Client: What are the two sequences?

The target, a TIGR02444 family protein from Pseudomonas: MCLLLCGAWLEQRGVAYTFERVQALQLLARPWRTQVVEPLRQVRVQWRTMAQQDTQLASLRERVKTLEMEAERALLMRLETLAQAWPINEGVGQYGWLEGLATEAANLDHDALQRLRVVVANT

The starting design, a 63-residue minibinder: MSRSERNARIDRIADRFLEGLARQNPERGRRMAREYRRRRARGEPALEAFIAILRLVMPARFH

Here is the predicted structure of the unmutated complex.
Amino acid sequence: MCLLLCGAWLEQRGVAYTFERVQALQLLARPWRTQVVEPLRQVRVQWRTMAQQDTQLASLRERVKTLEMEAERALLMRLETLAQAWPINEGVGQYGWLEGLATEAANLDHDALQRLRVVVANT
Amino acid sequence: MSRSERNARIDRIADRFLEGLARQNPERGRRMAREYRRRRARGEPALEAFIAILRLVMPARFH
Repeated sequence: MCLLLCGAWLEQRGVAYTFERVQALQLLARPWRTQVVEPLRQVRVQWRTMAQQDTQLASLRERVKTLEMEAERALLMRLETLAQAWPINEGVGQYGWLEGLATEAANLDHDALQRLRVVVANT
Repeated sequence: MSRSERNARIDRIADRFLEGLARQNPERGRRMAREYRRRRARGEPALEAFIAILRLVMPARFH
């Protein structure tokens, strides 16, 4: 989600899409997603069925969902800070951010981004 | 790429995202899909409408 929103934001700002810039964002994102976001997501997913039968666990699972979103928000802020160094309104090459980031993000986020990757590949 | 082609591209991306959201929470997915379509129907470019949906999904998970 964070890489997708960042890519949409970069397309909106007219930042030129380059392979090096995509790699910089992914290099920044990968450790945070792997070590912070993904562990929280795994707990949330693992508790889904049990929480349907346990009110106390359902309450804890909601707090885990909040932490996961806060971790993703923190990643988004880091990505935006890195990207602020790049010129805006370059006019050429602003297209392709979503496809470029969706391809790499599919290796880190399986739900909506994996579906996005399939759509892009089939166009 | 024409503006119409860019909008169609983003519309397909948004549809896949909203489909994934609906799998997690059908009612929320339907509500976000209605909001996306409402924005598009009043002439908002697809990229702007998609960004608005993404921002709504992010803050709403903190409620």

And where is the site?

Consultant: It is a mostly helical surface of the target, combining nonpolar residues such as Leu4, Leu5 and Leu98 with charged ones such as Arg44, Glu68 and Arg115. The starting design cannot be placed on it reliably. All structures here are models, and the effects on binding are estimates that no experiment has checked.

Client: Is binding worse or better with L47M and F50H?

Consultant: Predicted to be worse. Both mutations lie in the binder's third helix, where histidine makes an aromatic position more polar. Neither version settles on the target, so contacts cannot explain the drop.

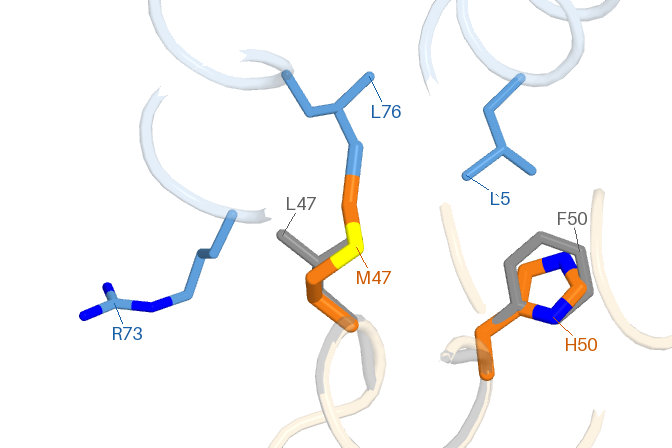
L47M and F50H near target Leu5, Arg73 and Leu76, with old side chains gray, new ones orange and target residues blue. Here and below, any dashes link polar atoms that lie close in one sampled model; the text counts only contacts that most of the models share.

Client: How do R6E and I13M alter recognition of the target?

Consultant: Modelled recognition worsens. This variant reverses a charge in the first helix and swaps a branched side chain for a flexible one, without finding a dependable pose.

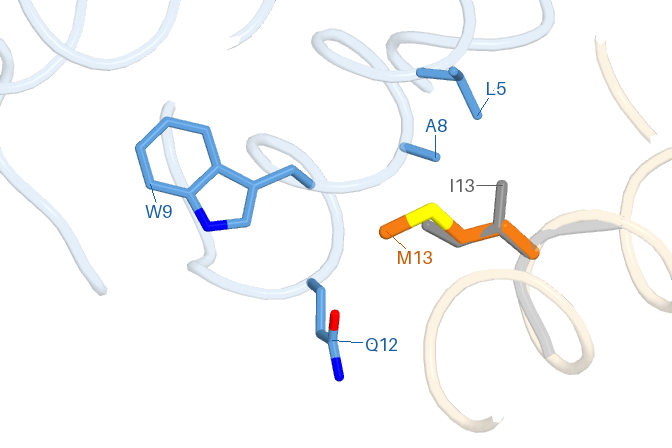
I13M with target Leu5, Ala8, Trp9 and Gln12.

Client: Could E48A, I51L and F62A boost binding?

Consultant: No, they are expected to reduce it. The third helix loses an acid and has a hydrophobic side chain reshaped, while the tail loses a ring. The placement remains uncertain.

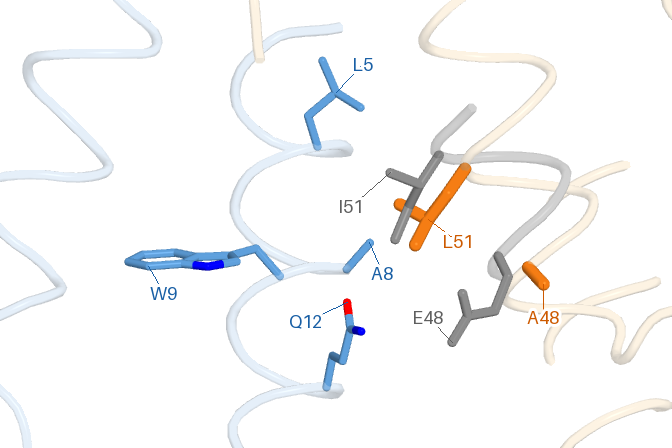
I51L and E48A with target Leu5, Ala8, Trp9 and Gln12.

Client: Is the binder worse or better with Q24H and L54I?

Consultant: Worse, by prediction. The first helix gains an imidazole ring, and the third gains branching near the backbone, which helices generally tolerate less well. There are no trustworthy contacts to show whether either matters.

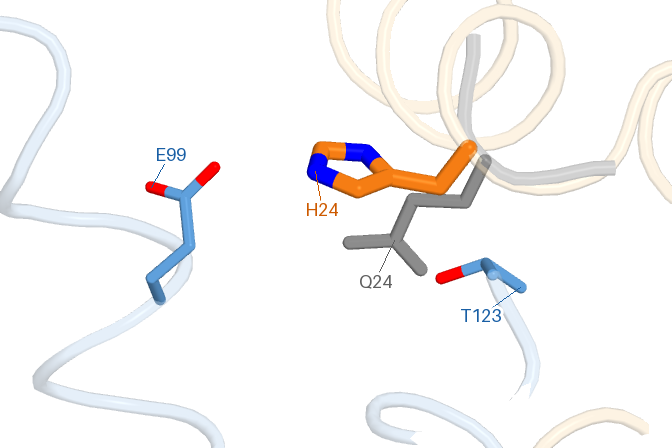
Q24H with target Glu99 and Thr123.

Client: What do R6K and L54A do to recognition?

Consultant: It declines in the model. Lysine keeps the binder's positive charge at position 6, while alanine removes most of the side chain at 54. The docking stays unresolved.

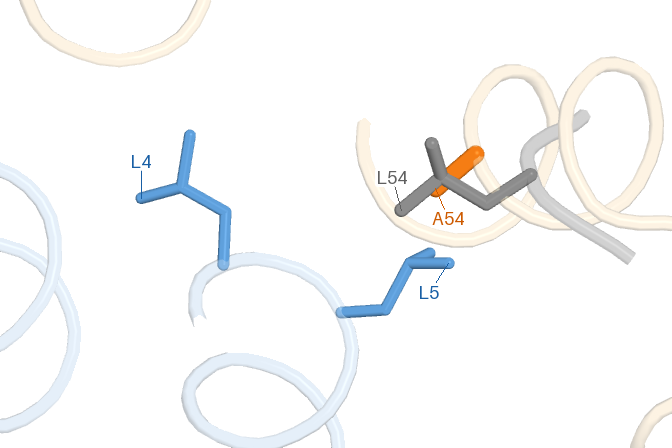
L54A with target Leu4 and Leu5.

Client: Might R6A and G20E strengthen binding?

Consultant: No, the prediction is weaker binding. Both make the first helix less positive, and no convincing pose emerges.

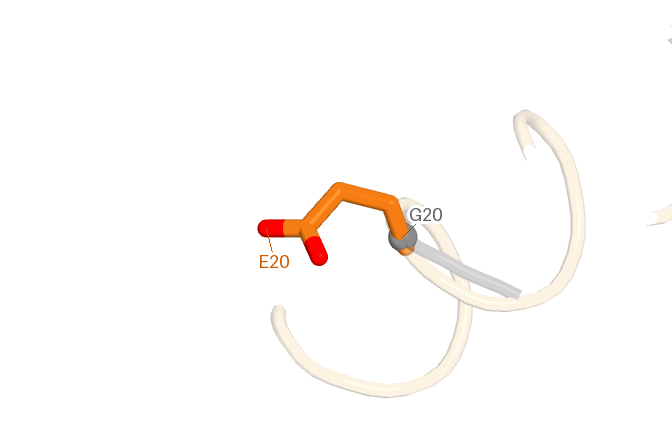
G20E, with no target residue close enough to be drawn.

Client: Does binding fall or rise with R9V and E19W?

Consultant: It is computed to fall. Two charged residues in the first helix turn hydrophobic, yet the added greasy surface does not anchor the binder.

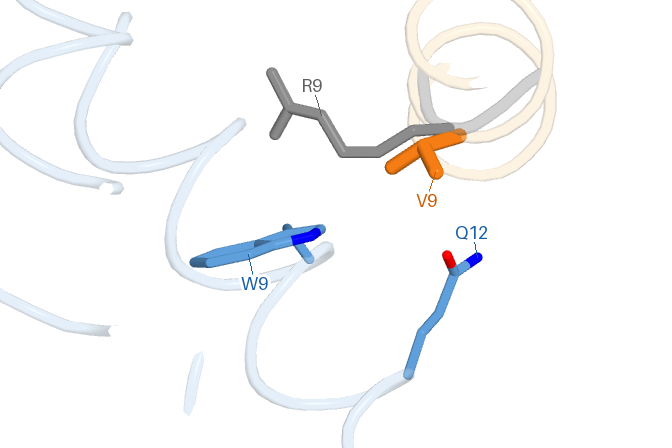
R9V with target Trp9 and Gln12.

Client: How does recognition respond to R23E, I51L and M58A?

Consultant: Predicted recognition worsens. A charge flips in the first helix, and the third has one hydrophobic residue reshaped and another shortened. With no settled interface, the cause is unclear.

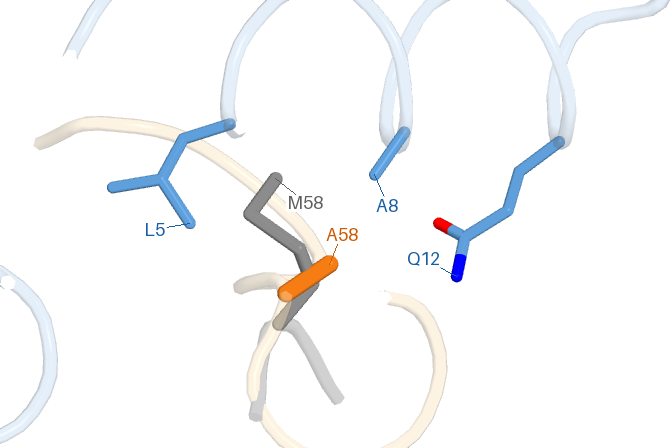
M58A with target Leu5, Ala8 and Gln12.

Client: Could F50Y and L54F tighten binding?

Consultant: No, they are predicted to loosen it. They add a hydroxyl and an aromatic ring one turn apart on the third helix, but the extra bulk brings no definite pose.

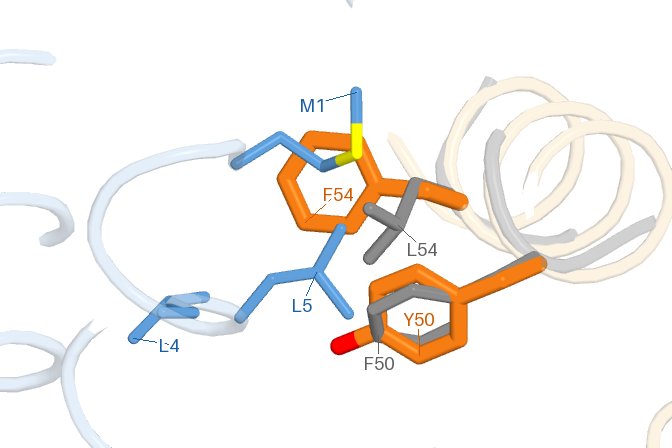
L54F and F50Y with target Met1, Leu4 and Leu5.

Client: Is binding worse or better with F17L, L47N and R61L?

Consultant: The estimate is worse. The binder gives up a ring in the first helix, a nonpolar side chain in the third and a charge in the tail. It still lacks a reliable position.

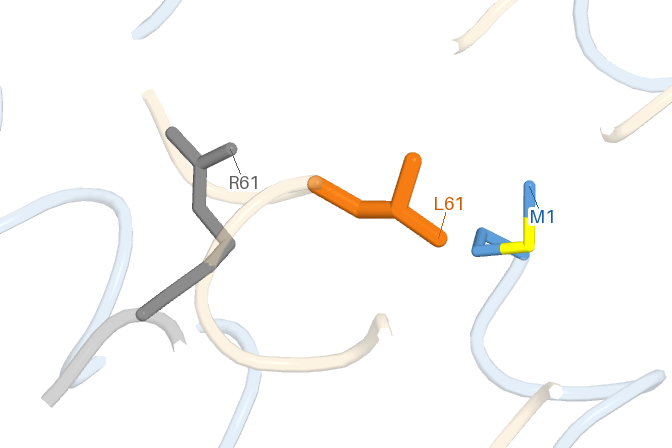
R61L with target Met1.

Client: How does F62L alter recognition?

Consultant: It is about unchanged in the model. One hydrophobic tail residue replaces another and the pose stays uncertain, so the starting design remains the current lead.

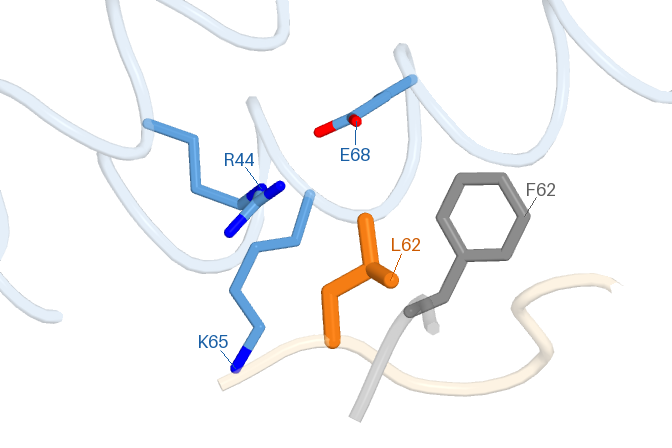
F62L with target Arg44, Lys65 and Glu68.

Client: Would R9K and F62R boost binding?

Consultant: No, computed binding drops. The first helix keeps its charge and the tail gains a positive one, with no credible contacts to interpret.

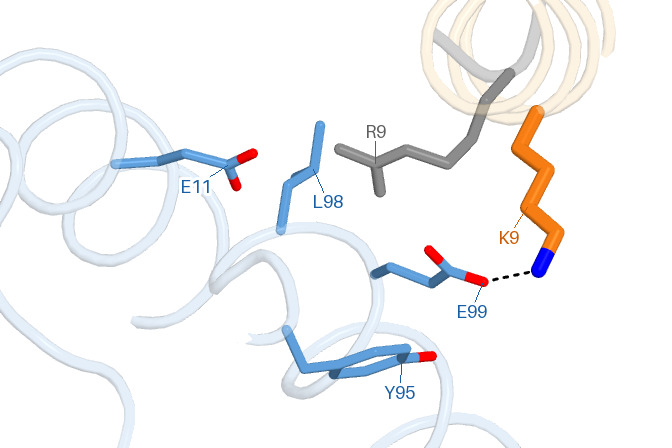
R9K with target Glu11, Tyr95, Leu98 and Glu99.

Client: Is binding worse or better with P59I and F62N?

Consultant: Predicted to be better, and this variant becomes the current lead. A pose now emerges. Binder Ile59, at the end of the third helix, grazes target Arg73, while Asn62 in the tail lightly meets target Arg44, Lys65 and Glu68.

Removing proline may steady the helix end, and a small amide plausibly suits those charged neighbors better than a phenyl ring. The contacts are faint, though, and neither mutation can be credited separately.

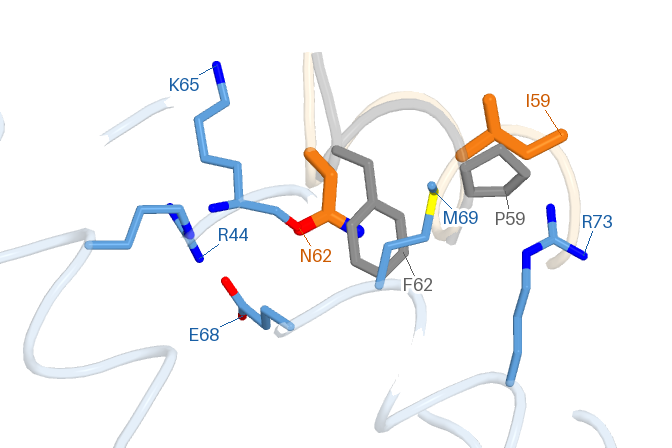
F62N and P59I with target Arg44, Lys65, Glu68, Met69 and Arg73.

Client: How do R16A and R55E change recognition?

Consultant: Modelled recognition improves, so both are carried forward. Binder Arg16 only brushes target Thr123, and Ala16 has no lasting contact. Position 55 rests against target Leu5 as either arginine or glutamate.

The pose shifts, costing binder Arg6 its hydrogen bond to target Tyr95 and binder Met58 its packing against target Met1. These contacts do not explain the gain, although less positive charge might help on an arginine-rich target.

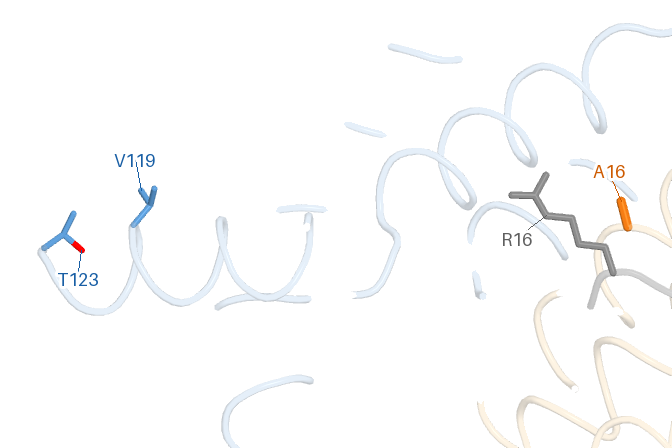
R16A with target Val119 and Thr123.

Client: Could F17Y boost binding?

Consultant: Yes, it is expected to, and it joins the current lead. In the first helix, binder Phe17 lies against target Met1 and Leu4, whereas Tyr17 keeps only Leu4. Elsewhere, binder Asn62 now packs against target Arg44. The new hydroxyl shows no hydrogen bond to the target, so the benefit may come from a subtle reseating of the binder.

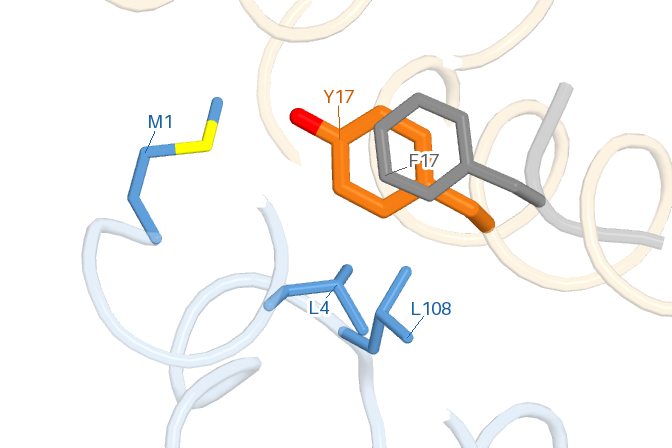
F17Y with target Met1, Leu4 and Leu108.

Client: Is binding worse or better with R6E alone?

Consultant: Far worse, by prediction, so the current lead stands. Binder Arg6 leans on target Tyr95, and with glutamate there the whole pose becomes unreliable. Losing that packing or adding negative charge may be more than this particular design can absorb.

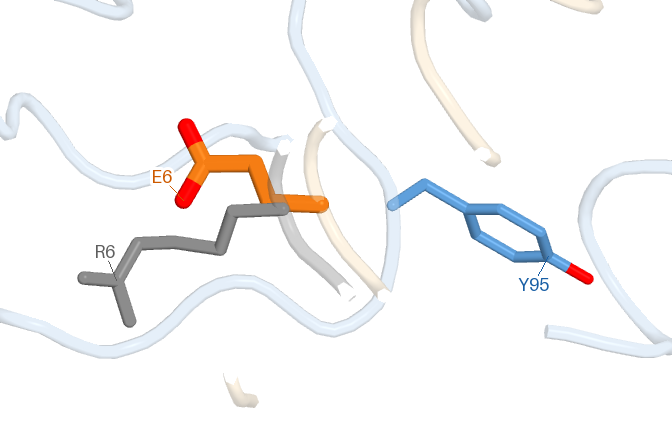
R6E with target Tyr95.

Client: How do R6E, R31E and H63D together alter recognition?

Consultant: Predicted recognition improves greatly, and all three are kept. Binder Glu6 packs against target Tyr95, as the arginine does. Position 31, in the second helix, has no steady contact before or after. At the tail, the backbone of binder His63 hydrogen-bonds to target Arg61, while that of Asp63 also reaches target Arg44 and Arg48. Binder Ala16, Glu19 and Phe50 gain packing against target Leu116, Arg115 and Leu4, respectively.

An acidic tail plausibly suits that arginine cluster, even though the bonds come from its backbone. Since R6E alone is so damaging in the model, the gain seems to need one or both partner mutations, but their shares cannot be separated.

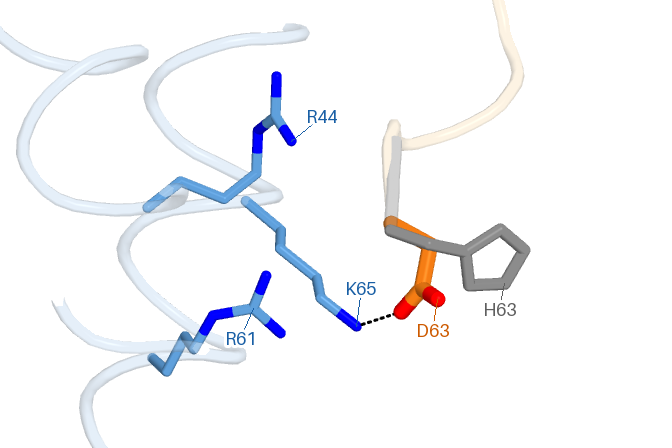
H63D with target Arg44, Arg61 and Lys65.

Client: Which design is best overall?

Consultant: That last variant, which is predicted to bind far better than the start and has a confidently modelled interface. It carries R6E, R16A, F17Y, R31E, R55E, P59I, F62N and H63D.

Its sequence is: MSRSEENARIDRIADAYLEGLARQNPERGREMAREYRRRRARGEPALEAFIAILELVMIARND

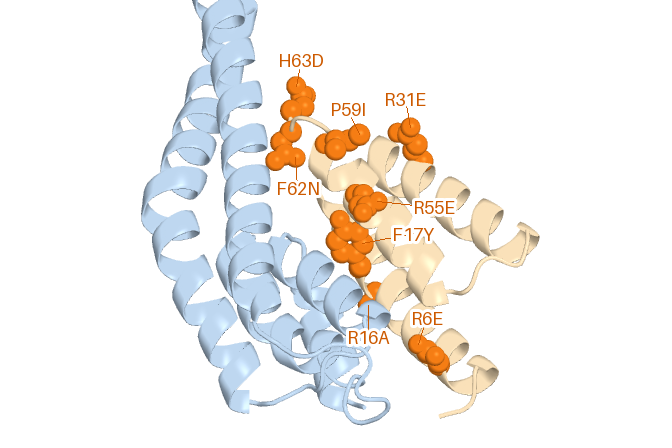
The whole final complex, with the target pale blue, the binder pale orange and side chains that differ from the start as orange spheres.

Client: What does this target want from a binder?

Consultant: The predictions favor a hydrophobic face spread over two helices. In the binder's third helix, Leu47, Phe50, Ile51 and Leu54 cover the target's Leu4, Leu5, Ala8 and Trp9 region, while Met58 reaches target Met1 and Leu76. In the first, Ile13, a small Ala16 and an aromatic Tyr17 between them meet target Leu4, Leu98, Leu113, Leu116 and Val119.

Around that face, they favor matched charges. Binder Arg9 forms salt bridges with target Glu11 and Glu99, binder Glu19 with target Arg115, and binder Arg61 with target Glu62. The preferred tail follows Ile59 and is polar with an acidic end: Asn62 hydrogen-bonds to target Glu68, and Asp63 sits among target Arg44, Arg48 and Arg61.

The models argue against shrinking or adding polarity to the third helix's hydrophobic face, or removing those salt-bridging charges, though that evidence comes from combined mutations in poorly placed designs. They also disfavor glutamate at binder position 6 by itself, favoring it only in the company of Glu31 and Asp63.